# Side-chain chemistry at a nanobody interface with Rpo5

A glutamate on a β-strand, lying close to an arginine, marks the centre of this site on DNA-directed RNA polymerase subunit Rpo5. Around the pair lie hydrophobic strand residues, several lysines and glutamate-bearing helices. The binder is a 124-residue nanobody, numbered sequentially rather than by an antibody scheme. All structures and effects on binding described here are computed, not measured.

Target sequence: MKVTDHILVPKHEIVPKEEVEEILKRYNIKIQQLPKIYEDDPVIQEIGAKEGDVVRVIRKSPTAGVSIAYRLVIKRII

Starting nanobody: EVQLVESGGGVVQPGGSLRLSCAASGFTDDDLSWYWYRQAAGIERELIASIAVDIFRFYADSVKGRFTISRDNSENTMYLQMNSLRAEDTGLYYCVKSDLVEIPPGRSRQILHWGQGTLVTVSS

Computed backbone of the complex, before any changes:
């Protein structure tokens, strides 16, 4: 059983590059306008995403339904 | 063990229709996305459609308006309805499922599970 199967933890998955292009077009935004998440974030490390990937965040609630959000993976500057 | 079994491929004439099915078992994360890829001879695999939790559907420009992806959650099955088929749609069609697995134990990773493919031939 994976830790990310807990109901309190939203699911994250890497979005294929072809889909990223469509997402940006649908929202009429540039990739730099996406909210950010750090590459060293535990959930990003878990799914194996790297700087430049876009991740889909899926939240499922028995009462609120299902929602999707997108994040751009970036490196932390240290 | 994860298994993806595609079916519904065959030989059709241009303008015809086919419905591909993908029956999946062995995964525990049905919230993650499903994909259809195709590969024609001499060409790299092409993502042609995807579906995320019945909210987001993607179609490559080459198939928009002709192909429809859908899911039946009660049967763990994904479908691709293909209408107005053309010679350039000929290829091997793969069902692909996103999943989270432990490799090694205690460390989860996202991987894609690939089916064996089902052949679609559009010829006169």
């Amino acid at each position: 059983m994976k830790v990310t199967d807990h109901i309190l933890v939203p699911k994250h998955e890497i979005v294929p590059k072809e889909e990223v292009e469509e997402i940006l077009k649908r929202y009429n935004i540039k990739i730099q306008q996406l909210p950010k998440i750090y590459e060293d974030d535990p959930v990003i490390q878990e799914i194996g995403a790297k700087e430049g990937d876009v991740v889909r965040v899926i939240r499922k609630s028995p009462t609120a339904g299902v929602s999707i959000a997108y994040r751009l993976v970036i490196k932390r500057i240290i | 063990e994860v298994q993806l079994v595609e079916s519904g491929g065959g030989v059709v004439q241009p303008g015809g229709s086919l419905r591909l099915s993908c029956a999946a078992s062995g995964f525990t994360d049905d919230d993650l996305s499903w994909y259809w890829y195709r590969q024609a001879a001499g060409i790299e695999r092409e993502l042609i459609a995807s579906i995320a939790v019945d909210i987001f559907r993607f179609y490559a420009d080459s198939v928009k308006g002709r192909f429809t992806i859908s899911r039946d959650n009660s049967e763990n099955t994904m479908y691709l309805q293909m209408n107005s088929l053309r010679a350039e749609d000929t290829g091997l069609y793969y069902c692909v499922k996103s999943d989270l697995v432990e490799i090694p134990p205690g460390r989860s990773r996202q991987i894609l599970h690939w089916g064996q493919g089902t052949l679609v031939t559009v010829s006169s």

Each variant carries substitutions in the parent sequence, meaning the best nanobody up to that point, and only an improvement replaces that parent.

## The central strands

The variant with valine in place of Ala52, glutamate in place of Ser98 and tyrosine in place of Val101, modelled with the target, is seemingly a far weaker binder. In the parent, Ala52 rests against target Arg56, Ser98 hydrogen-bonds to target Glu13, and Val101 makes no stable contact. No reliable complex emerges for the variant, so repulsion between the two glutamates is only a possible cause.

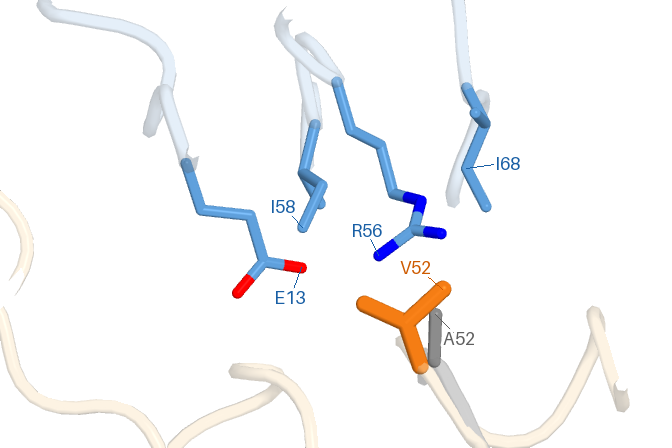
Valine in place of Ala52, overlaid on the parent pose, with the old side chain gray, the new one orange, and target Glu13, Arg56, Ile58 and Ile68 blue. In every panel, a dashed line is a polar contact in that particular model; only those that persist from model to model count as bonds in the text.

The predicted outcome of arginine in place of Ser33, leucine in place of Phe56 and histidine in place of Ser98 is a loss of binding. Ser33 hydrogen-bonds to both Glu13 and Arg56 of the target, whereas arginine pairs with the first but brings like charge near the second. Leu56 moves from target Ile68 to Ile58 and Val66, and His98 bonds to the target's Ile14 backbone instead of Glu13. The whole nanobody shifts, perhaps to accommodate the larger residues.

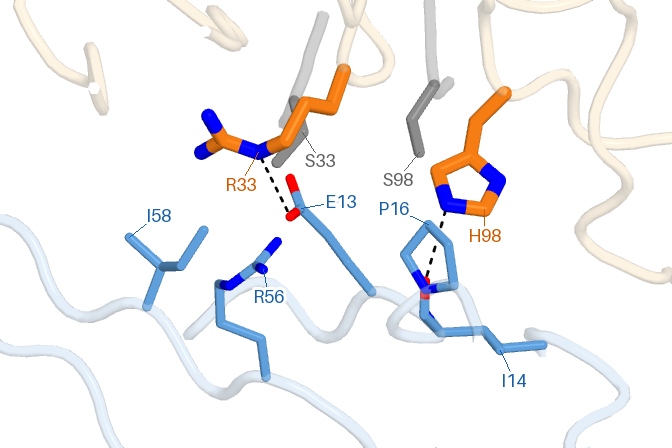
Arginine in place of Ser33 and histidine in place of Ser98, with target Glu13, Ile14 and Arg56.

## The amino terminus and flanking helices

Given isoleucine in place of Glu102, the variant is expected to bind about as well as the parent sequence. This CDR3 position goes from grazing target Lys2 to lying against it, apparently to little effect.

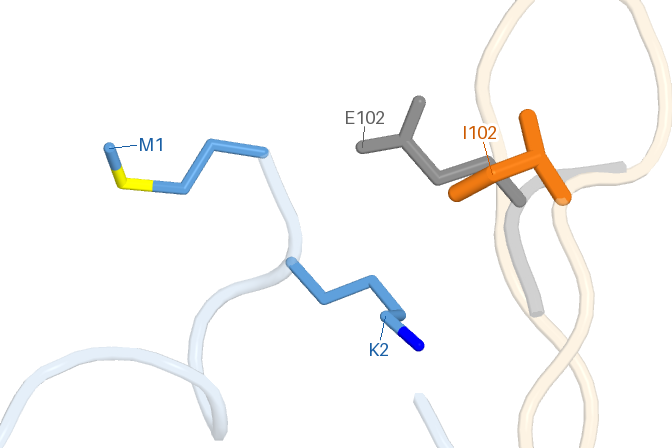
Isoleucine in place of Glu102, with target Met1 and Lys2.

According to the structural model, leucine in place of Phe58 with tyrosine in place of Leu100 increases binding, and both are carried forward. Phe58 covers target Glu18, Glu19 and Glu22, while leucine sits further along the helix, against Glu22, Ile23 and Arg26. Tyr100 keeps the contact with target Ile47 and adds a hydrogen bond to the His12 backbone, which a leucine side chain cannot form. Either change could account for the gain.

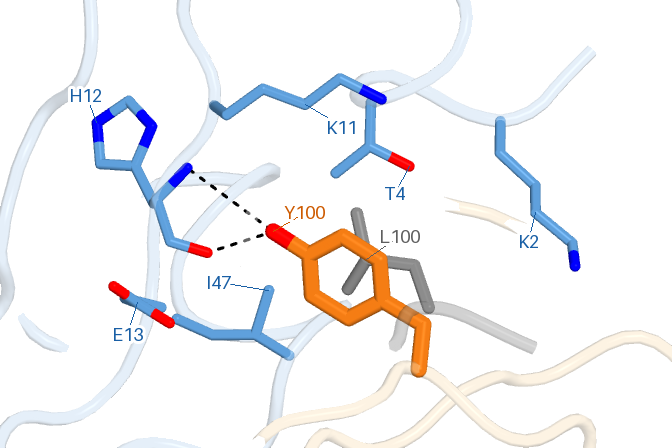
Tyrosine in place of Leu100, with target Lys11, His12 and Ile47.

With valine in place of Ala52, threonine in place of Ser108 and valine in place of Ile111, the modelled variant appears a stronger binder and becomes the parent sequence. Alanine only brushes the target, but Val52 reaches its Arg56, Ile58 and Ile68. Thr108 likewise settles against target Lys2 and Glu46, while position 111 has no lasting contact before or after. Binder Tyr35 also gains hydrogen bonds to target Glu19 and Arg56. Filling small gaps plausibly helps, although no substitution is isolated.

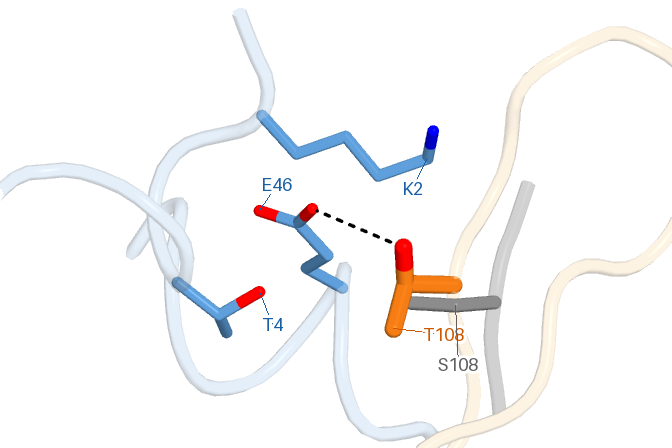
Threonine in place of Ser108, with target Lys2, Thr4 and Glu46.

For tryptophan in place of Glu102, the computed outcome is essentially no change in binding. The glutamate forms a salt bridge with target Lys2 in this parent, and tryptophan finds no consistent partner, suggesting that the bridge is dispensable.

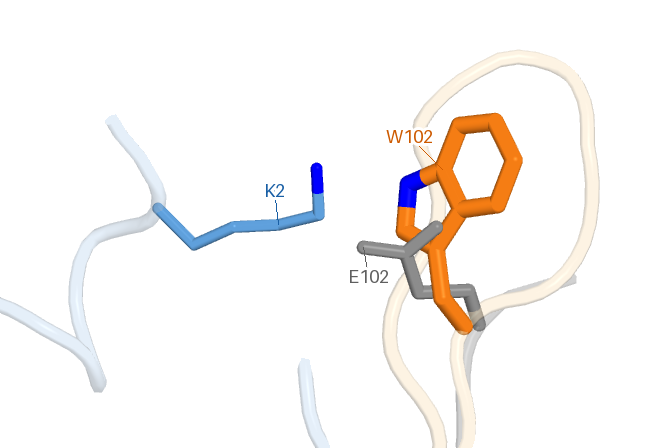
Tryptophan in place of Glu102, with target Lys2.

## Around target Glu19 and Arg56

Given tyrosine in place of Asp31, tryptophan in place of Tyr35 and valine in place of Phe56, binding is expected to fall short of the parent's. Tyr31 still touches target Lys60 but forfeits the salt bridges to it and Lys11. Trp35 keeps the hydrogen bond to target Glu19 and loses that to Arg56, while the smaller Val56 retains target Ile68 but not Val66. Each loss may contribute.

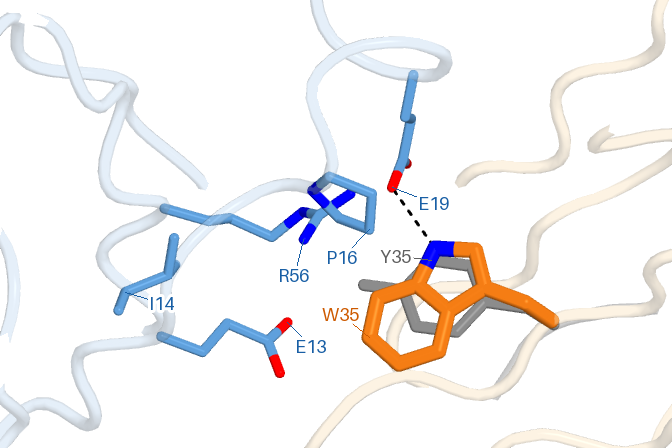
Tryptophan in place of Tyr35, with target Pro16, Glu19 and Arg56.

In the model, glutamate in place of Asp29, asparagine in place of Ser50 and glutamine in place of Leu58 together decrease binding. The first two preserve, respectively, a salt bridge to target Lys11 and a hydrogen bond to target Glu19. Gln58 trades nonpolar contact with target Ile23 for another bond to Glu19, and binder Tyr35 releases target Arg56. The extra polar partner may not repay those losses.

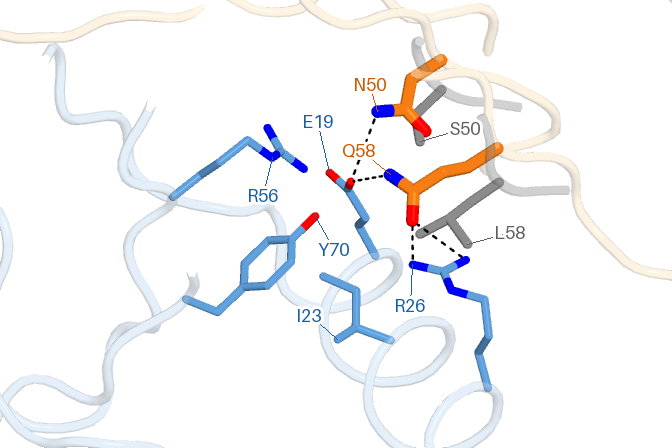
Glutamine in place of Leu58 and asparagine in place of Ser50, with target Glu19, Ile23 and Arg56.

The variant with tryptophan in place of Val52, asparagine in place of Tyr100 and tyrosine in place of Gly106 is, as modelled, a much weaker binder. In the parent, Val52 fits against target Arg56, Ile58 and Ile68, Tyr100 engages target Thr4, Lys11 and His12, and Gly106 skims target Lys2. Tryptophan may be too bulky, but the variant cannot be placed dependably enough to tell.

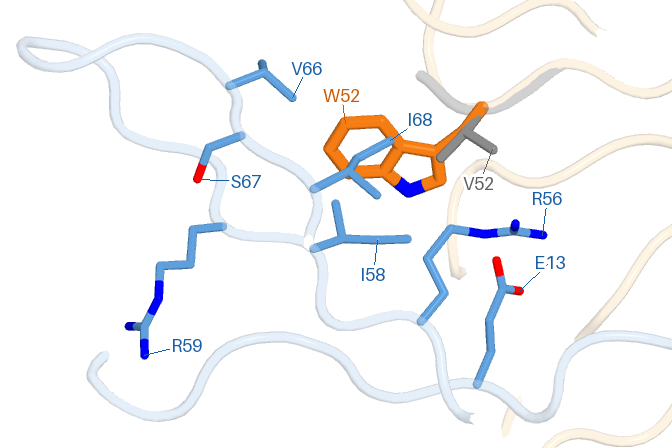
Tryptophan in place of Val52, overlaid on the parent pose, with target Arg56, Ile58 and Ile68.

## CDR3 and the target backbone

The predicted result of asparagine in place of Gln110 is improved binding, and this substitution is retained. Both residues hydrogen-bond to the target's Ile14 backbone and pair main chain to main chain with its Ile47. Asparagine, one methylene shorter, no longer leans on Ile14 and may make the same bonds with less flexibility to surrender. Elsewhere, binder Tyr37 and Phe56 gain packing against target Glu18 and Ser67, respectively, while binder Val52 leaves target Ile68.

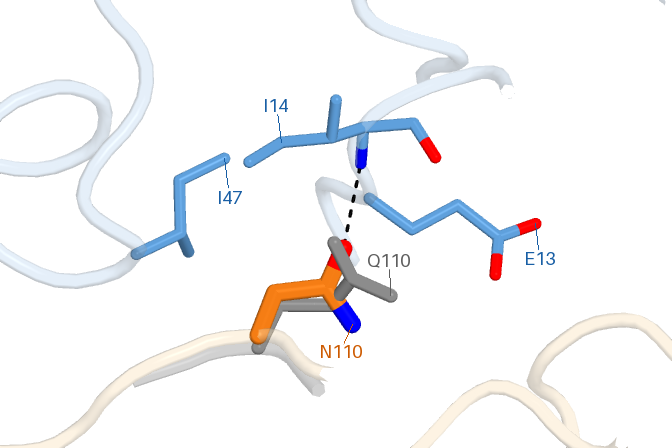
Asparagine in place of Gln110, with target Glu13, Ile14 and Ile47.

Given phenylalanine in place of Leu58, valine in place of Tyr100 and tyrosine in place of Asn110, the variant is expected to bind far less well than the parent sequence. Phe58 abandons target Ile23 and Arg26 for the acidic end of the helix, and Val100 loses the bond to target His12. Tyr110 still bonds to target Ile14 but no longer pairs with the Ile47 backbone. Hydrogen bonds to target Glu18 and Glu19 also disappear, so the damage is probably cumulative.

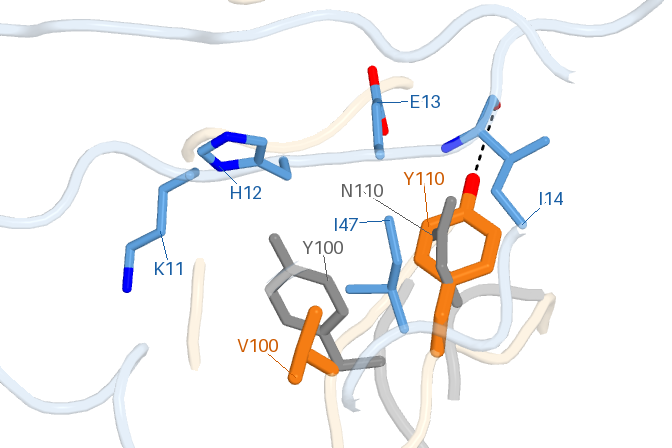
Tyrosine in place of Asn110 and valine in place of Tyr100, with target His12, Ile14 and Ile47.

According to the model, methionine in place of Asn110 decreases binding. It keeps the main-chain pairing with target Ile47 and touches Ile14, but has no side-chain donor for the Ile14 backbone. That hydrogen bond seems worth more than the added nonpolar contact.

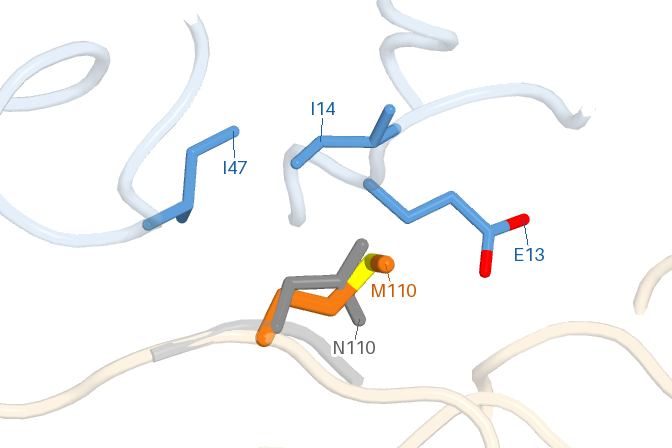
Methionine in place of Asn110, with target Glu13, Ile14 and Ile47.

Modelled with leucine in place of Tyr100 and tyrosine in place of Arg109, the variant seems no different as a binder. Leu100 exchanges the bond to target His12 for contact with Ile47, and Tyr109 gives up arginine's bonds to the target backbone at Gln45 and Glu46. Binder Thr108 gains a bond to that Glu46 backbone, which may partly compensate.

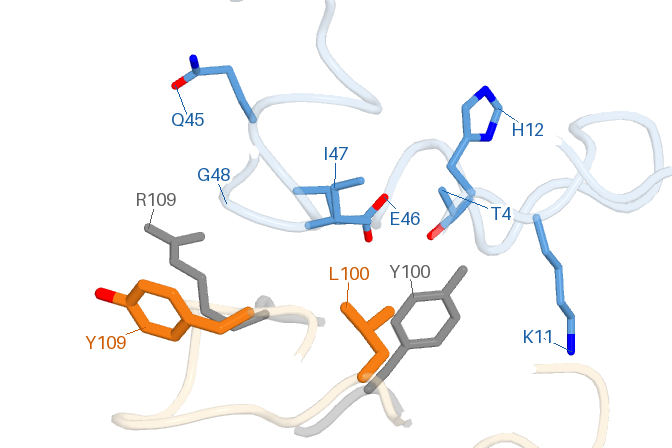
Tyrosine in place of Arg109 and leucine in place of Tyr100, with target His12, Gln45, Glu46 and Ile47.

## The CDR1 and CDR2 face

The computed outcome of glutamine in place of Tyr35, arginine in place of Ser50 and isoleucine in place of Tyr100 is a large loss of binding. The replaced residues supply hydrogen bonds to target Glu19, Arg56 and His12. The new arginine might crowd or repel target Arg56, but no trustworthy structure is available to show this.

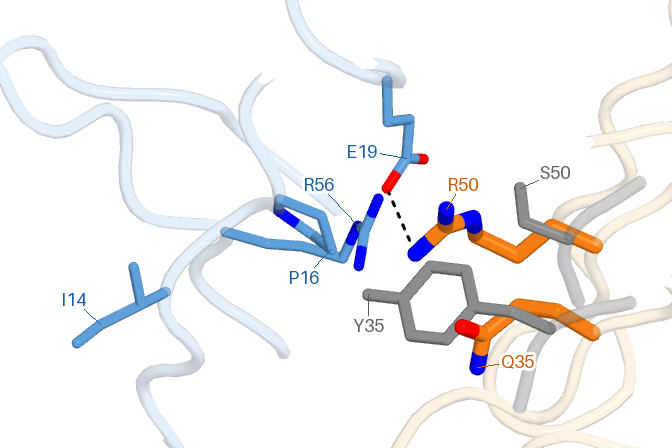
Arginine in place of Ser50 and glutamine in place of Tyr35, overlaid on the parent pose, with target Pro16, Glu19 and Arg56.

Given threonine in place of Ser33, tyrosine in place of Val52 and alanine in place of Thr108, binding is expected roughly to equal the parent's. Thr33 conserves the hydroxyl and the bonds to target Glu13 and Arg56. Tyr52 keeps target Ile58 while exchanging Arg56 for Ile68, so an aromatic ring can evidently fit here. Ala108 maintains contact with target Glu46 and bonds to it through its own backbone.

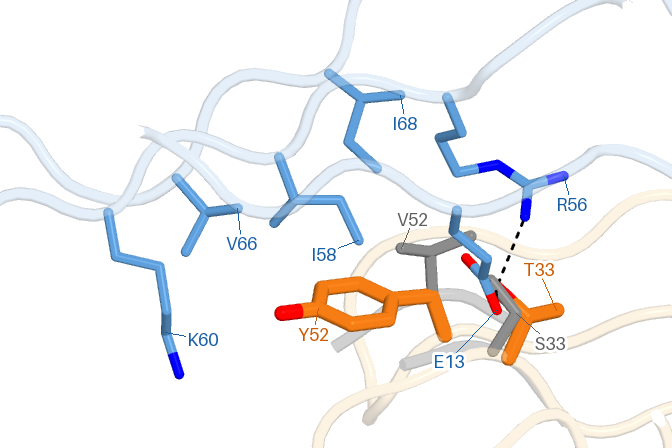
Threonine in place of Ser33 and tyrosine in place of Val52, with target Glu13, Arg56, Ile58 and Ile68.

The model indicates that threonine in place of Phe56 with valine in place of Leu112 decreases binding. Phenylalanine spans target Val66, Ser67 and Ile68, whereas threonine scarcely reaches Ile68. Position 112 loses only a marginal contact with target Pro16, making the missing ring the likelier cause.

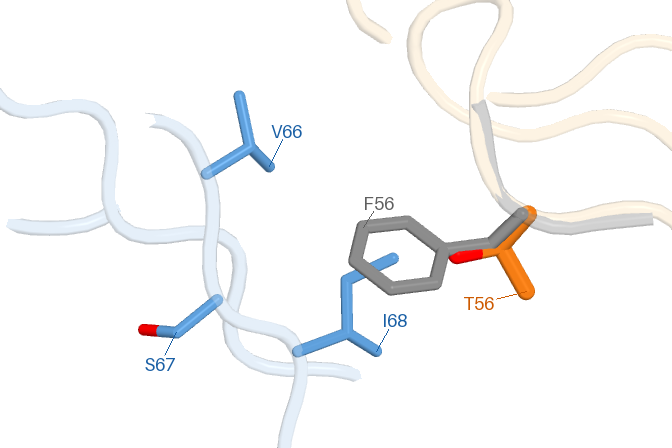
Threonine in place of Phe56, with target Val66, Ser67 and Ile68.

## The interface as a whole

The best design carries Val52, Leu58, Tyr100, Thr108, Asn110 and Val111, and is predicted to bind far better than the starting nanobody, through a confidently modelled interface.

Final nanobody: EVQLVESGGGVVQPGGSLRLSCAASGFTDDDLSWYWYRQAAGIERELIASIVVDIFRLYADSVKGRFTISRDNSENTMYLQMNSLRAEDTGLYYCVKSDYVEIPPGRTRNVLHWGQGTLVTVSS

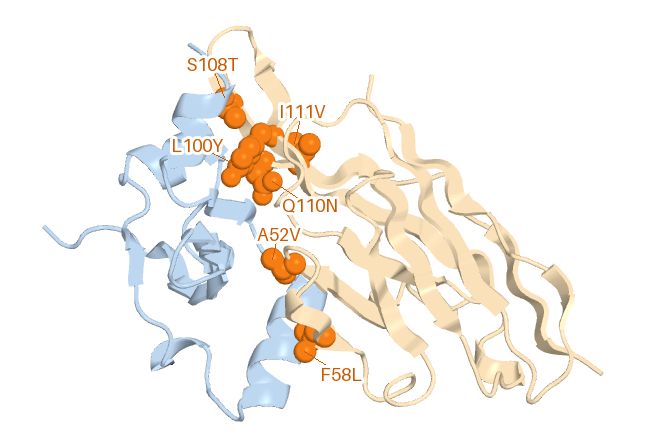
The final complex, with the target pale blue, the binder pale orange and side chains that differ from the start as orange spheres.

The predictions favor a binder with a compact, hydrogen-bonding centre. The clearest preference is at position 110, where asparagine surpasses both glutamine and methionine beside the target's Ile14 backbone. The others rest on combined substitutions and are less certain. Small hydroxyl residues suit binder positions 33, 50 and 98, facing target Glu13, Glu19 and Arg56, with binder Tyr35 bridging the last two. Acidic residues at binder positions 29 and 31 complement target Lys11 and Lys60.

Around this centre, the predictions favor nonpolar cover: valine at 52 (tyrosine is tolerated) and phenylalanine at 56 over target Ile58, Val66 and Ile68, leucine at 58 against target Ile23, and tyrosine or leucine at 100. Binder position 102 appears permissive. They argue against large or charged replacements for the central serines, smaller residues at 56, and side chains at 110 that sacrifice either bond to the target backbone.